# A nanobody against a bacterial Hpt domain-containing protein

The starting design was a 115-residue nanobody (VHH) that sat with all three CDR loops against a helical surface of its target, a bacterial Hpt domain-containing protein. All structures and binding effects described here came from computation rather than experiment.

Target sequence: MTDTATIASAPIIDYADAMDRFDDNDALYRRLAGRFIDDTHLADLQDALERNDMEAAYRAAHSLKGVAGNLSFTQLYLIASILSEALLGGDRATADAWMPEVKSAHLRVLDALVDLESNAVALA

Starting nanobody: QLQLVESGGGLVQAGGSMRLSCAASRNVFFIAMGWHRQAPGKQRELVAKIAYRSTDYADSVKGRFTISRDNTKNTVYLQMNSLKVEDTAVYYCAANRVLVGEEYWGQGTQVTVSS

A model of the two together, with the target as the first chain:
């Protein structure tokens, strides 16, 4: 099981990995990453768990993992991976235990994207 | 689509206070929102901006103006205290999504500070 220390040591946005994945196309990456502010997968996950709809919760967590991985949001990716695996296996208790962490990681990504918009923070 | 509507402008004596409101048509908590102003014959300038938990101000208004928001009403505010004649301008609410190349403006509200 990935632990909280491993997650905390990972970058919020791994810009170097993003540039490698996007073949140094910074403008394209920034455009796609900027659209993440409109992403609904975390809200969908919360709603699904409130409805006790485990299949919808799995799909939302899996989708969140995919987007985070594609955009190099490494902390969020690692936590969404834990949630996705727990929900695939029907382990609601593990999913509930990690929900505070996924919400926190999601907020850190949004804050980093806001900083990127303002040109206040160099991401690495 | 994001629509912005300013209100709260008008005439005020120097030294007075005024609060501007900017009603947004959707949630703007993580969108960079700002107040700009344009005085007669001058370029439009940024006055204050807010995004998530970050705020920033033009030097000419620091300590006198405060930007804030109420996410339950999708509304951004500019509290203006200790107003000066040079604060006279049309004030515009703006949302700037630089990464995605989208920019939204309200129609503006006049603020006139009399001596």
């Amino acid at each position: 099981m990935t632990d909280t220390a491993t997650i905390a040591s990972a970058p919020i946005i791994d810009y170097a990995d993003a540039m490698d994945r996007f073949d140094d196309n910074d403008a394209l990456y920034r455009r796609l990453a900027g659209r993440f502010i409109d992403d609904t997968h975390l809200a969908d996950l919360q709603d699904a768990l409130e409805r006790n709809d485990m299949e919808a919760a799995y799909r939302a967590a899996h989708s969140l993992k995919g987007v985070a991985g594609n955009l190099s949001f490494t902390q969020l990716y690692l936590i969404a991976s834990i949630l996705s695996e727990a929900l695939l296996g029907g382990d609601r208790a593990t999913a509930d235990a990690w929900m505070p962490e996924v919400k926190s990681a999601h907020l850190r990504v949004l804050d980093a994207l806001v900083d990127l918009e303002s040109n206040a923070v160099a991401l690495a | 689509q994001l629509q912005l509507v300013e209100s709260g402008g008008g005439l005020v004596q120097a030294g007075g206070s005024m609060r501007l409101s900017c009603a947004a048509s959707r949630n703007v908590f993580f969108i960079a929102m700002g107040w700009h102003r344009q005085a007669p014959g001058k370029q439009r300038e940024l006055v204050a901006k807010i995004a998530y938990r970050s705020t920033d101000y033009a030097d000419s208004v620091k300590g006198r103006f405060t930007i804030s928001r109420d996410n339950t009403k999708n509304t951004v505010y500019l509290q203006m205290n200790s107003l000066k004649v040079e604060d006279t301008a049309v004030y515009y609410c703006a949302a700037n999504r630089v990464l995605v190349g989208e920019e939204y403006w309200g129609q503006g509200t006049q603020v006139t500070v009399s001596s």

With each chain numbered sequentially, the nanobody's Phe30 and Tyr52 covered a largely hydrophobic patch around target Leu107 and Val114. In CDR3, Leu99 and Val100 lay over target Gly34, and the backbone of Val98 was hydrogen-bonded to target Glu117. Nanobody Arg26 and Arg97 formed salt bridges with target Asp38, as did nanobody Glu102 with target Arg35.

Each step mutated the working design, the best nanobody so far, and was judged against it.

## Step 1: Leucine in place of Phe30, phenylalanine in place of Tyr52

Phe30 in CDR1 rested against target Leu107, Leu110 and Val114, and Tyr52 in CDR2 against target Leu107, Asp111 and Val114. The predicted effect of the pair was negative. The variant could not be placed reliably, and the cost may have come from the lost ring, the lost hydroxyl or both.

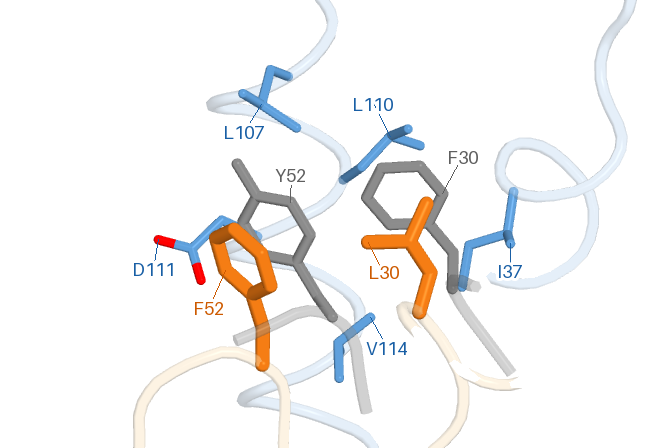
Leu30 and Phe52 (orange) are shown with the old side chains (gray) and target Ile37, Leu107, Leu110, Asp111 and Val114 (blue). In every panel, a dashed line is a polar contact in that particular model; the text counts only contacts that most of the models share.

## Step 2: Alanine in place of Tyr52

This mutation removed the ring that met target Leu107, Asp111 and Val114. It was predicted to be deleterious, and no dependable binding geometry emerged. A methyl group probably covered too little of the helix.

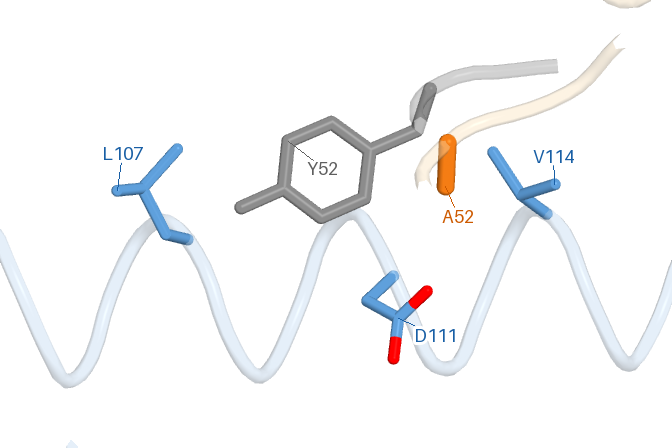
Alanine in place of Tyr52 is overlaid on the earlier pose, near target Leu107, Asp111 and Val114.

## Step 3: Leucine in place of Lys49, glutamine in place of Leu99

Lys49 in CDR2 had no consistent partner, whereas Leu99 nestled among target Arg30, Gly34, Leu116 and Glu117. The variant was expected to be a weaker binder. Its placement was uncertain; partly burying a polar amide at position 99 may have been costly, but neither mutation was tested alone.

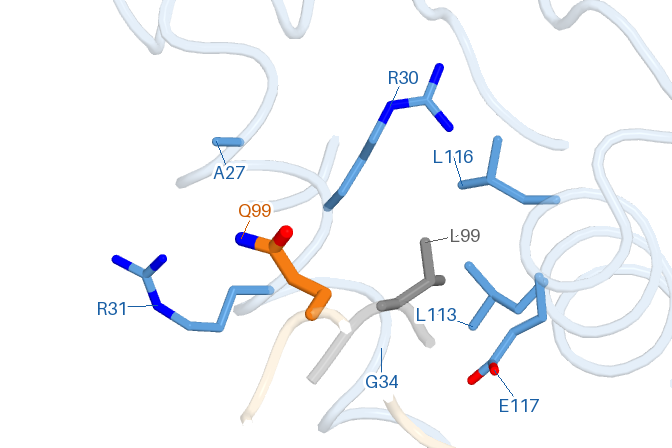
Glutamine in place of Leu99 is overlaid on the earlier pose, among target residues including Arg30, Gly34, Leu116 and Glu117.

## Step 4: Histidine in place of Arg26

Arg26 in CDR1 paired with target Asp38. Histidine had a negative predicted effect and left the complex poorly defined. Shorter and mostly uncharged at neutral pH, it probably could not maintain the salt bridge.

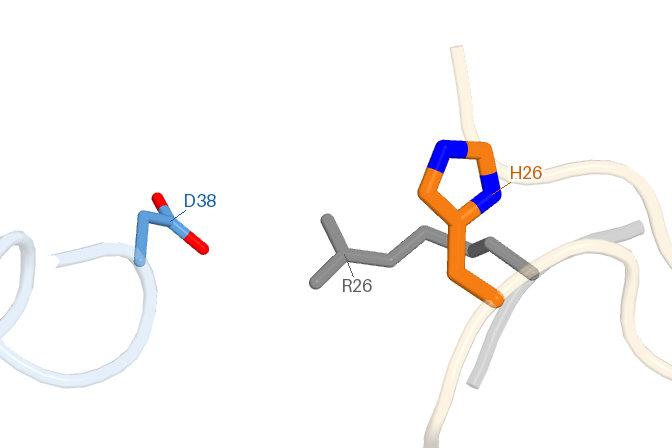
Histidine in place of Arg26 appears with target Asp38.

## Step 5: Serine in place of Arg97

Arg97 in CDR3 bridged to target Asp38 but also lay near the like charge of target Arg35. Serine was predicted to be deleterious, with no trustworthy pose. The lost attraction apparently outweighed any relief from repulsion.

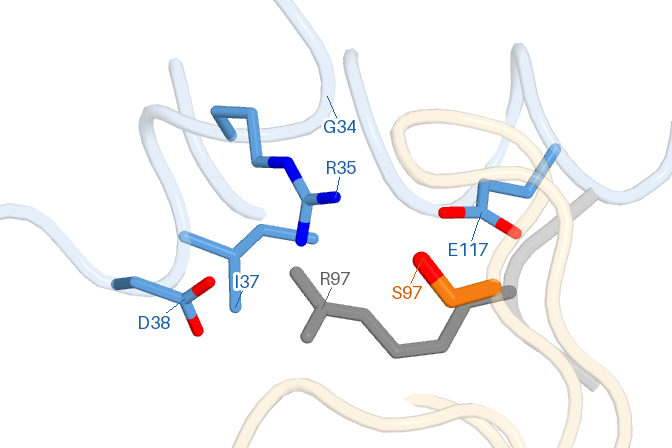
Serine in place of Arg97 is superimposed on the earlier pose, with target Gly34, Arg35, Ile37, Asp38 and Glu117.

## Step 6: Leucine in place of Ala51

Ala51 in CDR2 only grazed target Val114. The predicted effect was strongly positive, and the variant became the working design. Leu51 lay against target Val114, Glu117 and Ser118, while nanobody Val98 gained contact with target Ala120. The longer nonpolar side chain probably filled space that alanine had left open along the helix.

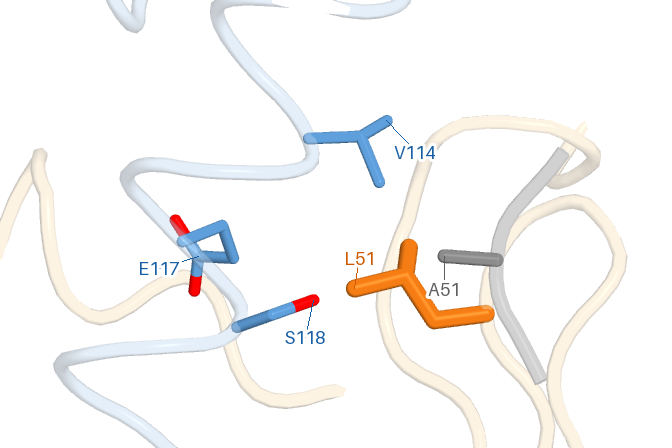
Leucine in place of Ala51 appears with target Val114, Glu117 and Ser118.

## Step 7: Arginine in place of Phe29

Phe29 in CDR1 made no lasting contact with the target. Arginine was predicted to be beneficial and was carried forward. It found no regular partner either, so the contacts did not explain the gain.

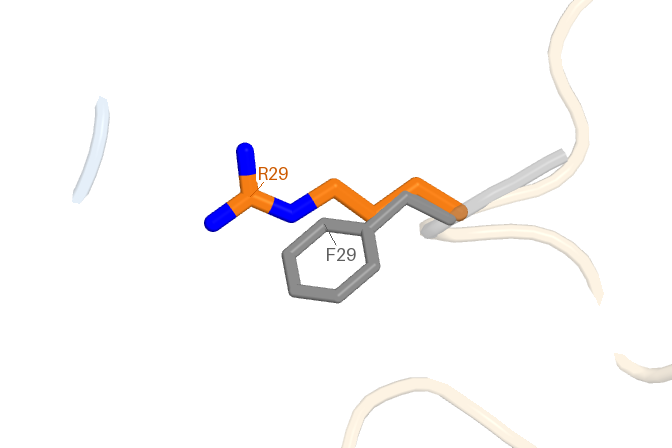
Arginine in place of Phe29 is shown with no target residue near enough to draw.

## Step 8: Isoleucine in place of Val100

In the working design, Val100 fitted against target Arg31, Gly34 and Arg35. The isoleucine variant was expected to be a weaker binder. It touched the same residues, which suggested that an extra carbon fitted less comfortably where glycine let the loop approach the helix closely.

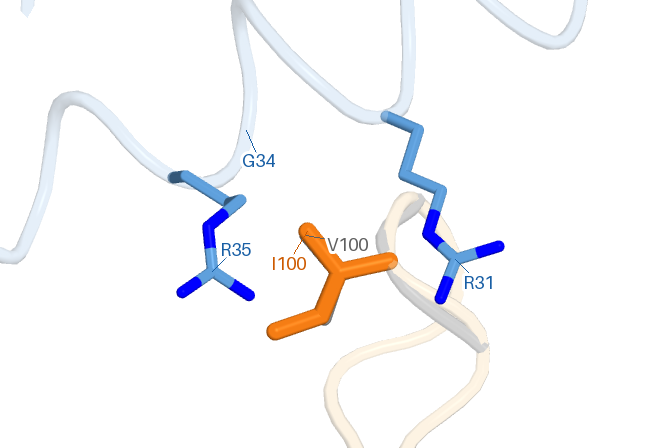
Isoleucine in place of Val100 appears with target Arg31, Gly34 and Arg35.

## Step 9: Tryptophan in place of Arg26, arginine in place of Tyr52

Arg26 still paired with target Asp38, while Tyr52 now leaned on target Val114 alone. Together the mutations were predicted to be strongly deleterious. Trp26 touched the aspartate without a salt bridge. Arg52 kept the valine contact, hydrogen-bonded to the backbone of target Asp111 and paired with target Asp115. These new polar contacts apparently did not repay what the two replacements had cost.

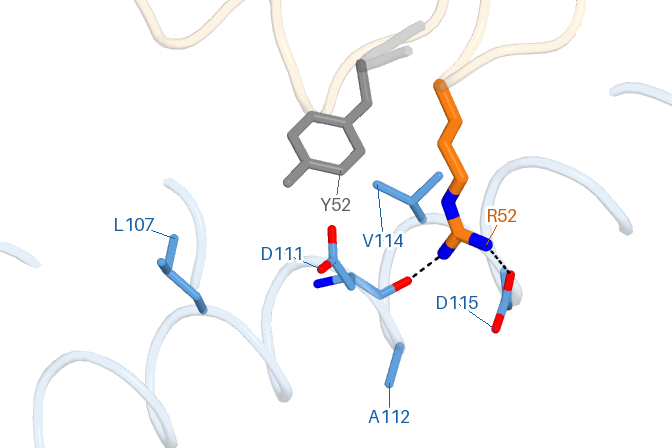
Arginine in place of Tyr52 appears with target Leu107, Asp111, Ala112, Val114 and Asp115.

## Step 10: Tyrosines in place of Asn96 and Leu99

In CDR3, Asn96 brushed target Glu117. Leu99 contacted target Arg30, Gly34, Leu116 and Glu117, its backbone hydrogen-bonding to the last. The predicted effect was strongly negative, and no clear binding mode emerged. Either new ring could have crowded the loop.

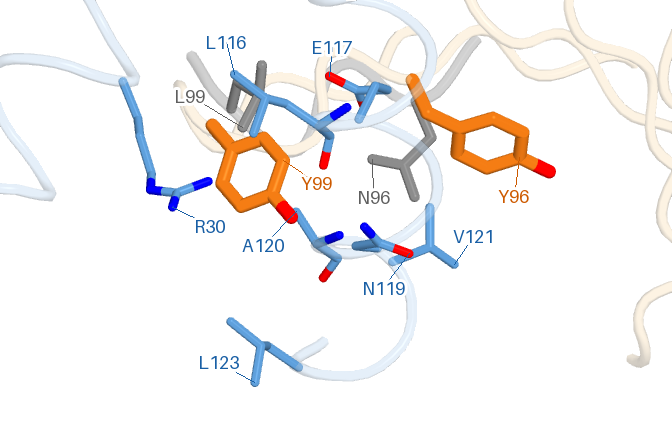
Tyrosines in place of Asn96 and Leu99 are overlaid on the earlier pose, near target residues including Arg30, Leu116, Glu117 and Ala120.

## Step 11: Tyrosine in place of Arg26

This mutation exchanged a charged partner of target Asp38 for a neutral ring. A much weaker binder was expected, and its orientation was unresolved. As with histidine and tryptophan, the missing positive charge offered a plausible explanation.

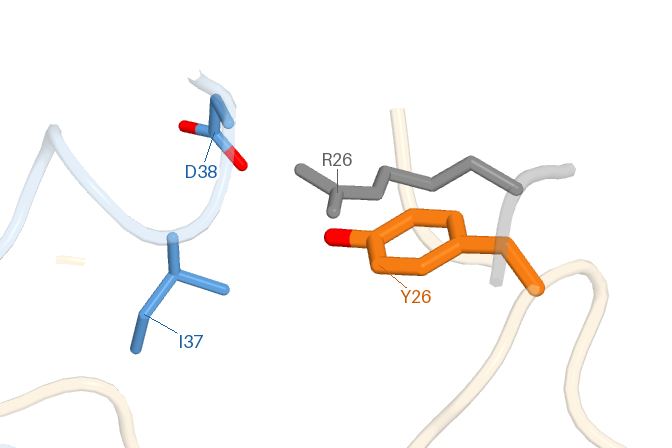
Tyrosine in place of Arg26 appears with target Ile37 and Asp38.

## Step 12: Tyrosine in place of Leu99

Here Leu99, seated among target Arg30, Gly34, Leu116 and Glu117, was mutated alone. Tyrosine was predicted to be strongly deleterious even with nanobody Asn96 intact. No reliable pose resulted, perhaps because the long, rigid side chain did not fit between the target helices.

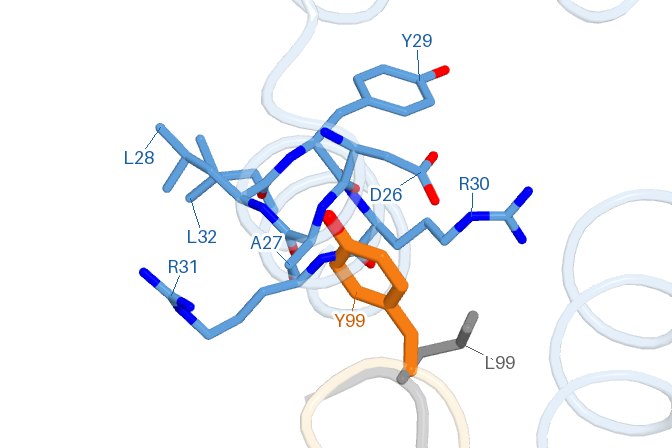
Tyrosine in place of Leu99 is superimposed on the earlier pose, with target Asp26 through Leu32.

## Step 13: Histidine in place of Tyr52

Tyr52 lay against target Val114. With histidine, the predicted effect was strongly negative. The new ring only skimmed target Asp111 and Val114, probably being too small and polar to cover the valine as tyrosine had.

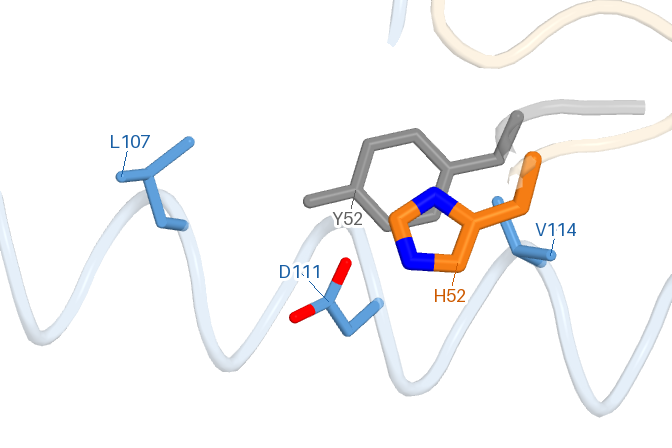
Histidine in place of Tyr52 appears with target Leu107, Asp111 and Val114.

## Step 14: Asparagine in place of Ile31

Ile31 in CDR1 made only glancing contact with target Ile37. The variant was expected to be a far weaker binder and could not be positioned with confidence. So slight a contact hardly explained the loss; isoleucine may instead have supported the loop's shape.

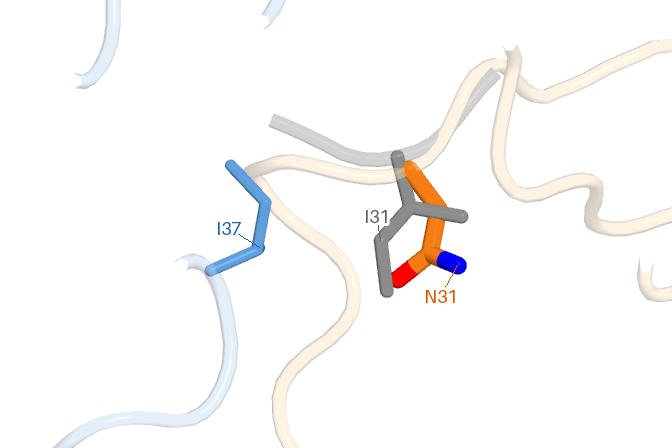
Asparagine in place of Ile31 is overlaid on the earlier pose, beside target Ile37.

## Step 15: Arginine in place of Ser54, isoleucine in place of Val100

Ser54 in CDR2 had no persistent partner, and Val100 met target Arg31, Gly34 and Arg35. The pair was predicted to be about neutral and was not kept. Ile100 retained valine's neighbours, while Arg54 formed a salt bridge with target Asp115 and a hydrogen bond with target Ser118. Since isoleucine alone had been unfavorable in step 8, the arginine probably offset its cost.

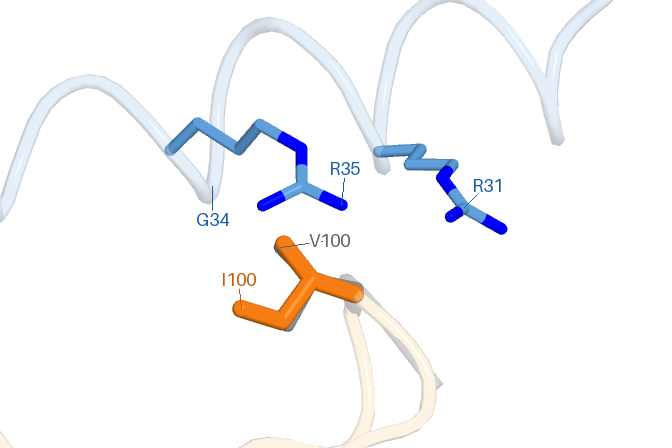
Isoleucine in place of Val100 is shown in the double mutant with target Arg31, Gly34 and Arg35.

## Step 16: Threonine in place of Val100

Threonine preserved the shape that fitted target Arg31, Gly34 and Arg35, but swapped a methyl for a hydroxyl. The predicted effect was strongly negative, and the pose was uncertain. The hydroxyl may have had to shed water without gaining a hydrogen bond in return.

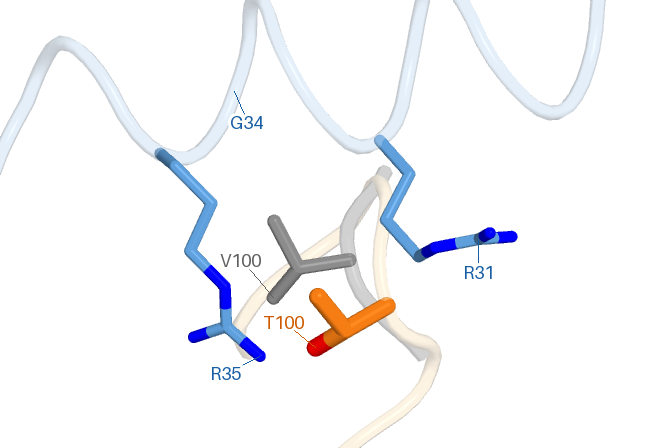
Threonine in place of Val100 is superimposed on the earlier pose, with target Arg31, Gly34 and Arg35.

## Step 17: Arginine in place of Phe30, glutamate in place of Leu99

Phe30 covered target Ile37, Leu107, Leu110 and Val114, and Leu99 met target Arg30, Gly34, Leu116 and Glu117. The combination was predicted to be strongly deleterious and gave no well-defined complex. Burying charge at either site was a likely cause, though the two effects could not be separated.

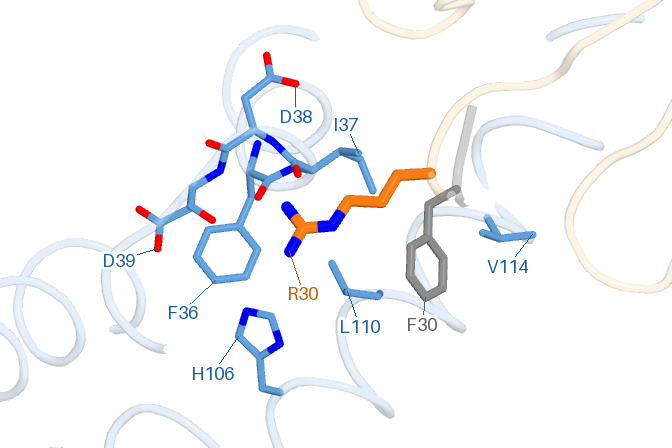
Arginine in place of Phe30 is overlaid on the earlier pose, among target residues including Ile37, Asp38, Leu110 and Val114.

## Step 18: Lysine in place of Arg29, asparagine in place of Ala32

Neither CDR1 residue touched the target consistently. The variant was expected to be a stronger binder and became the working design. Lys29 still lacked a partner, and Asn32 just reached target Val121. That light contact explained little, and neither mutation could be credited alone.

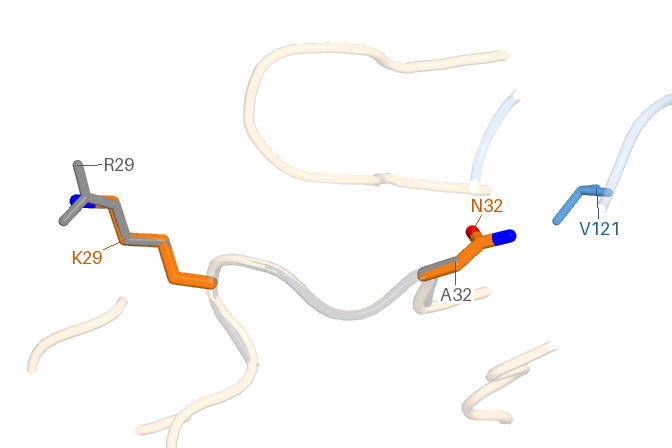
Lysine in place of Arg29 and asparagine in place of Ala32 appear with target Val121.

## The final design and what the target wants

The best design was that of step 18, with lysine in place of Phe29, asparagine in place of Ala32 and leucine in place of Ala51. It was expected to be a much stronger binder than the start, and its interface was modelled with confidence.

Final nanobody: QLQLVESGGGLVQAGGSMRLSCAASRNVKFINMGWHRQAPGKQRELVAKILYRSTDYADSVKGRFTISRDNTKNTVYLQMNSLKVEDTAVYYCAANRVLVGEEYWGQGTQVTVSS

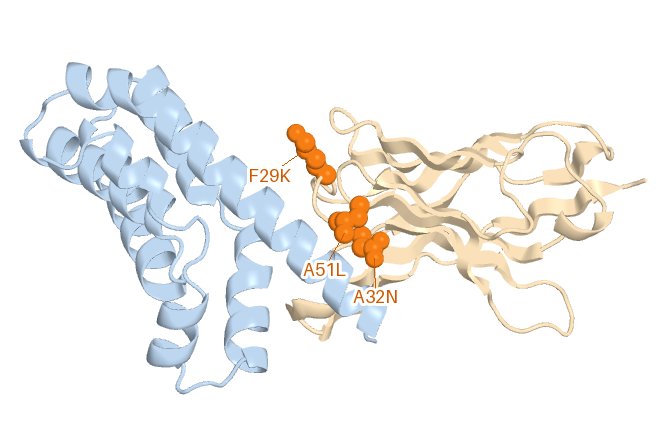
The final complex shows the target in pale blue and the nanobody in pale orange, with side chains that differ from the start as orange spheres.

The predictions favored closely fitted, largely nonpolar side chains against the target helices. On the nanobody, these were the aromatic Phe30 and Tyr52 around target Val114, Leu51 reaching toward target Glu117 and Ser118, and Leu99 and Val100 over target Gly34.

Polar contacts completed the interface. The backbones of nanobody Val98 and Leu99 bonded to target Glu117, while nanobody Arg97 and Glu102 paired with target Asp38 and Arg35, respectively. Arginine was also preferred at nanobody position 26, although its salt bridge was not among the final design's contacts.

The predictions argued against giving up either arginine, shrinking Tyr52, making Ile31 or Val100 polar, or enlarging Leu99 or Val100. On the evidence of paired mutations only, they also disfavored leucine or arginine at nanobody position 30 and glutamine or glutamate at position 99. Added nonpolar bulk was favored at position 51, where a small residue had scarcely reached the target, and disfavored where CDR3 already fitted closely.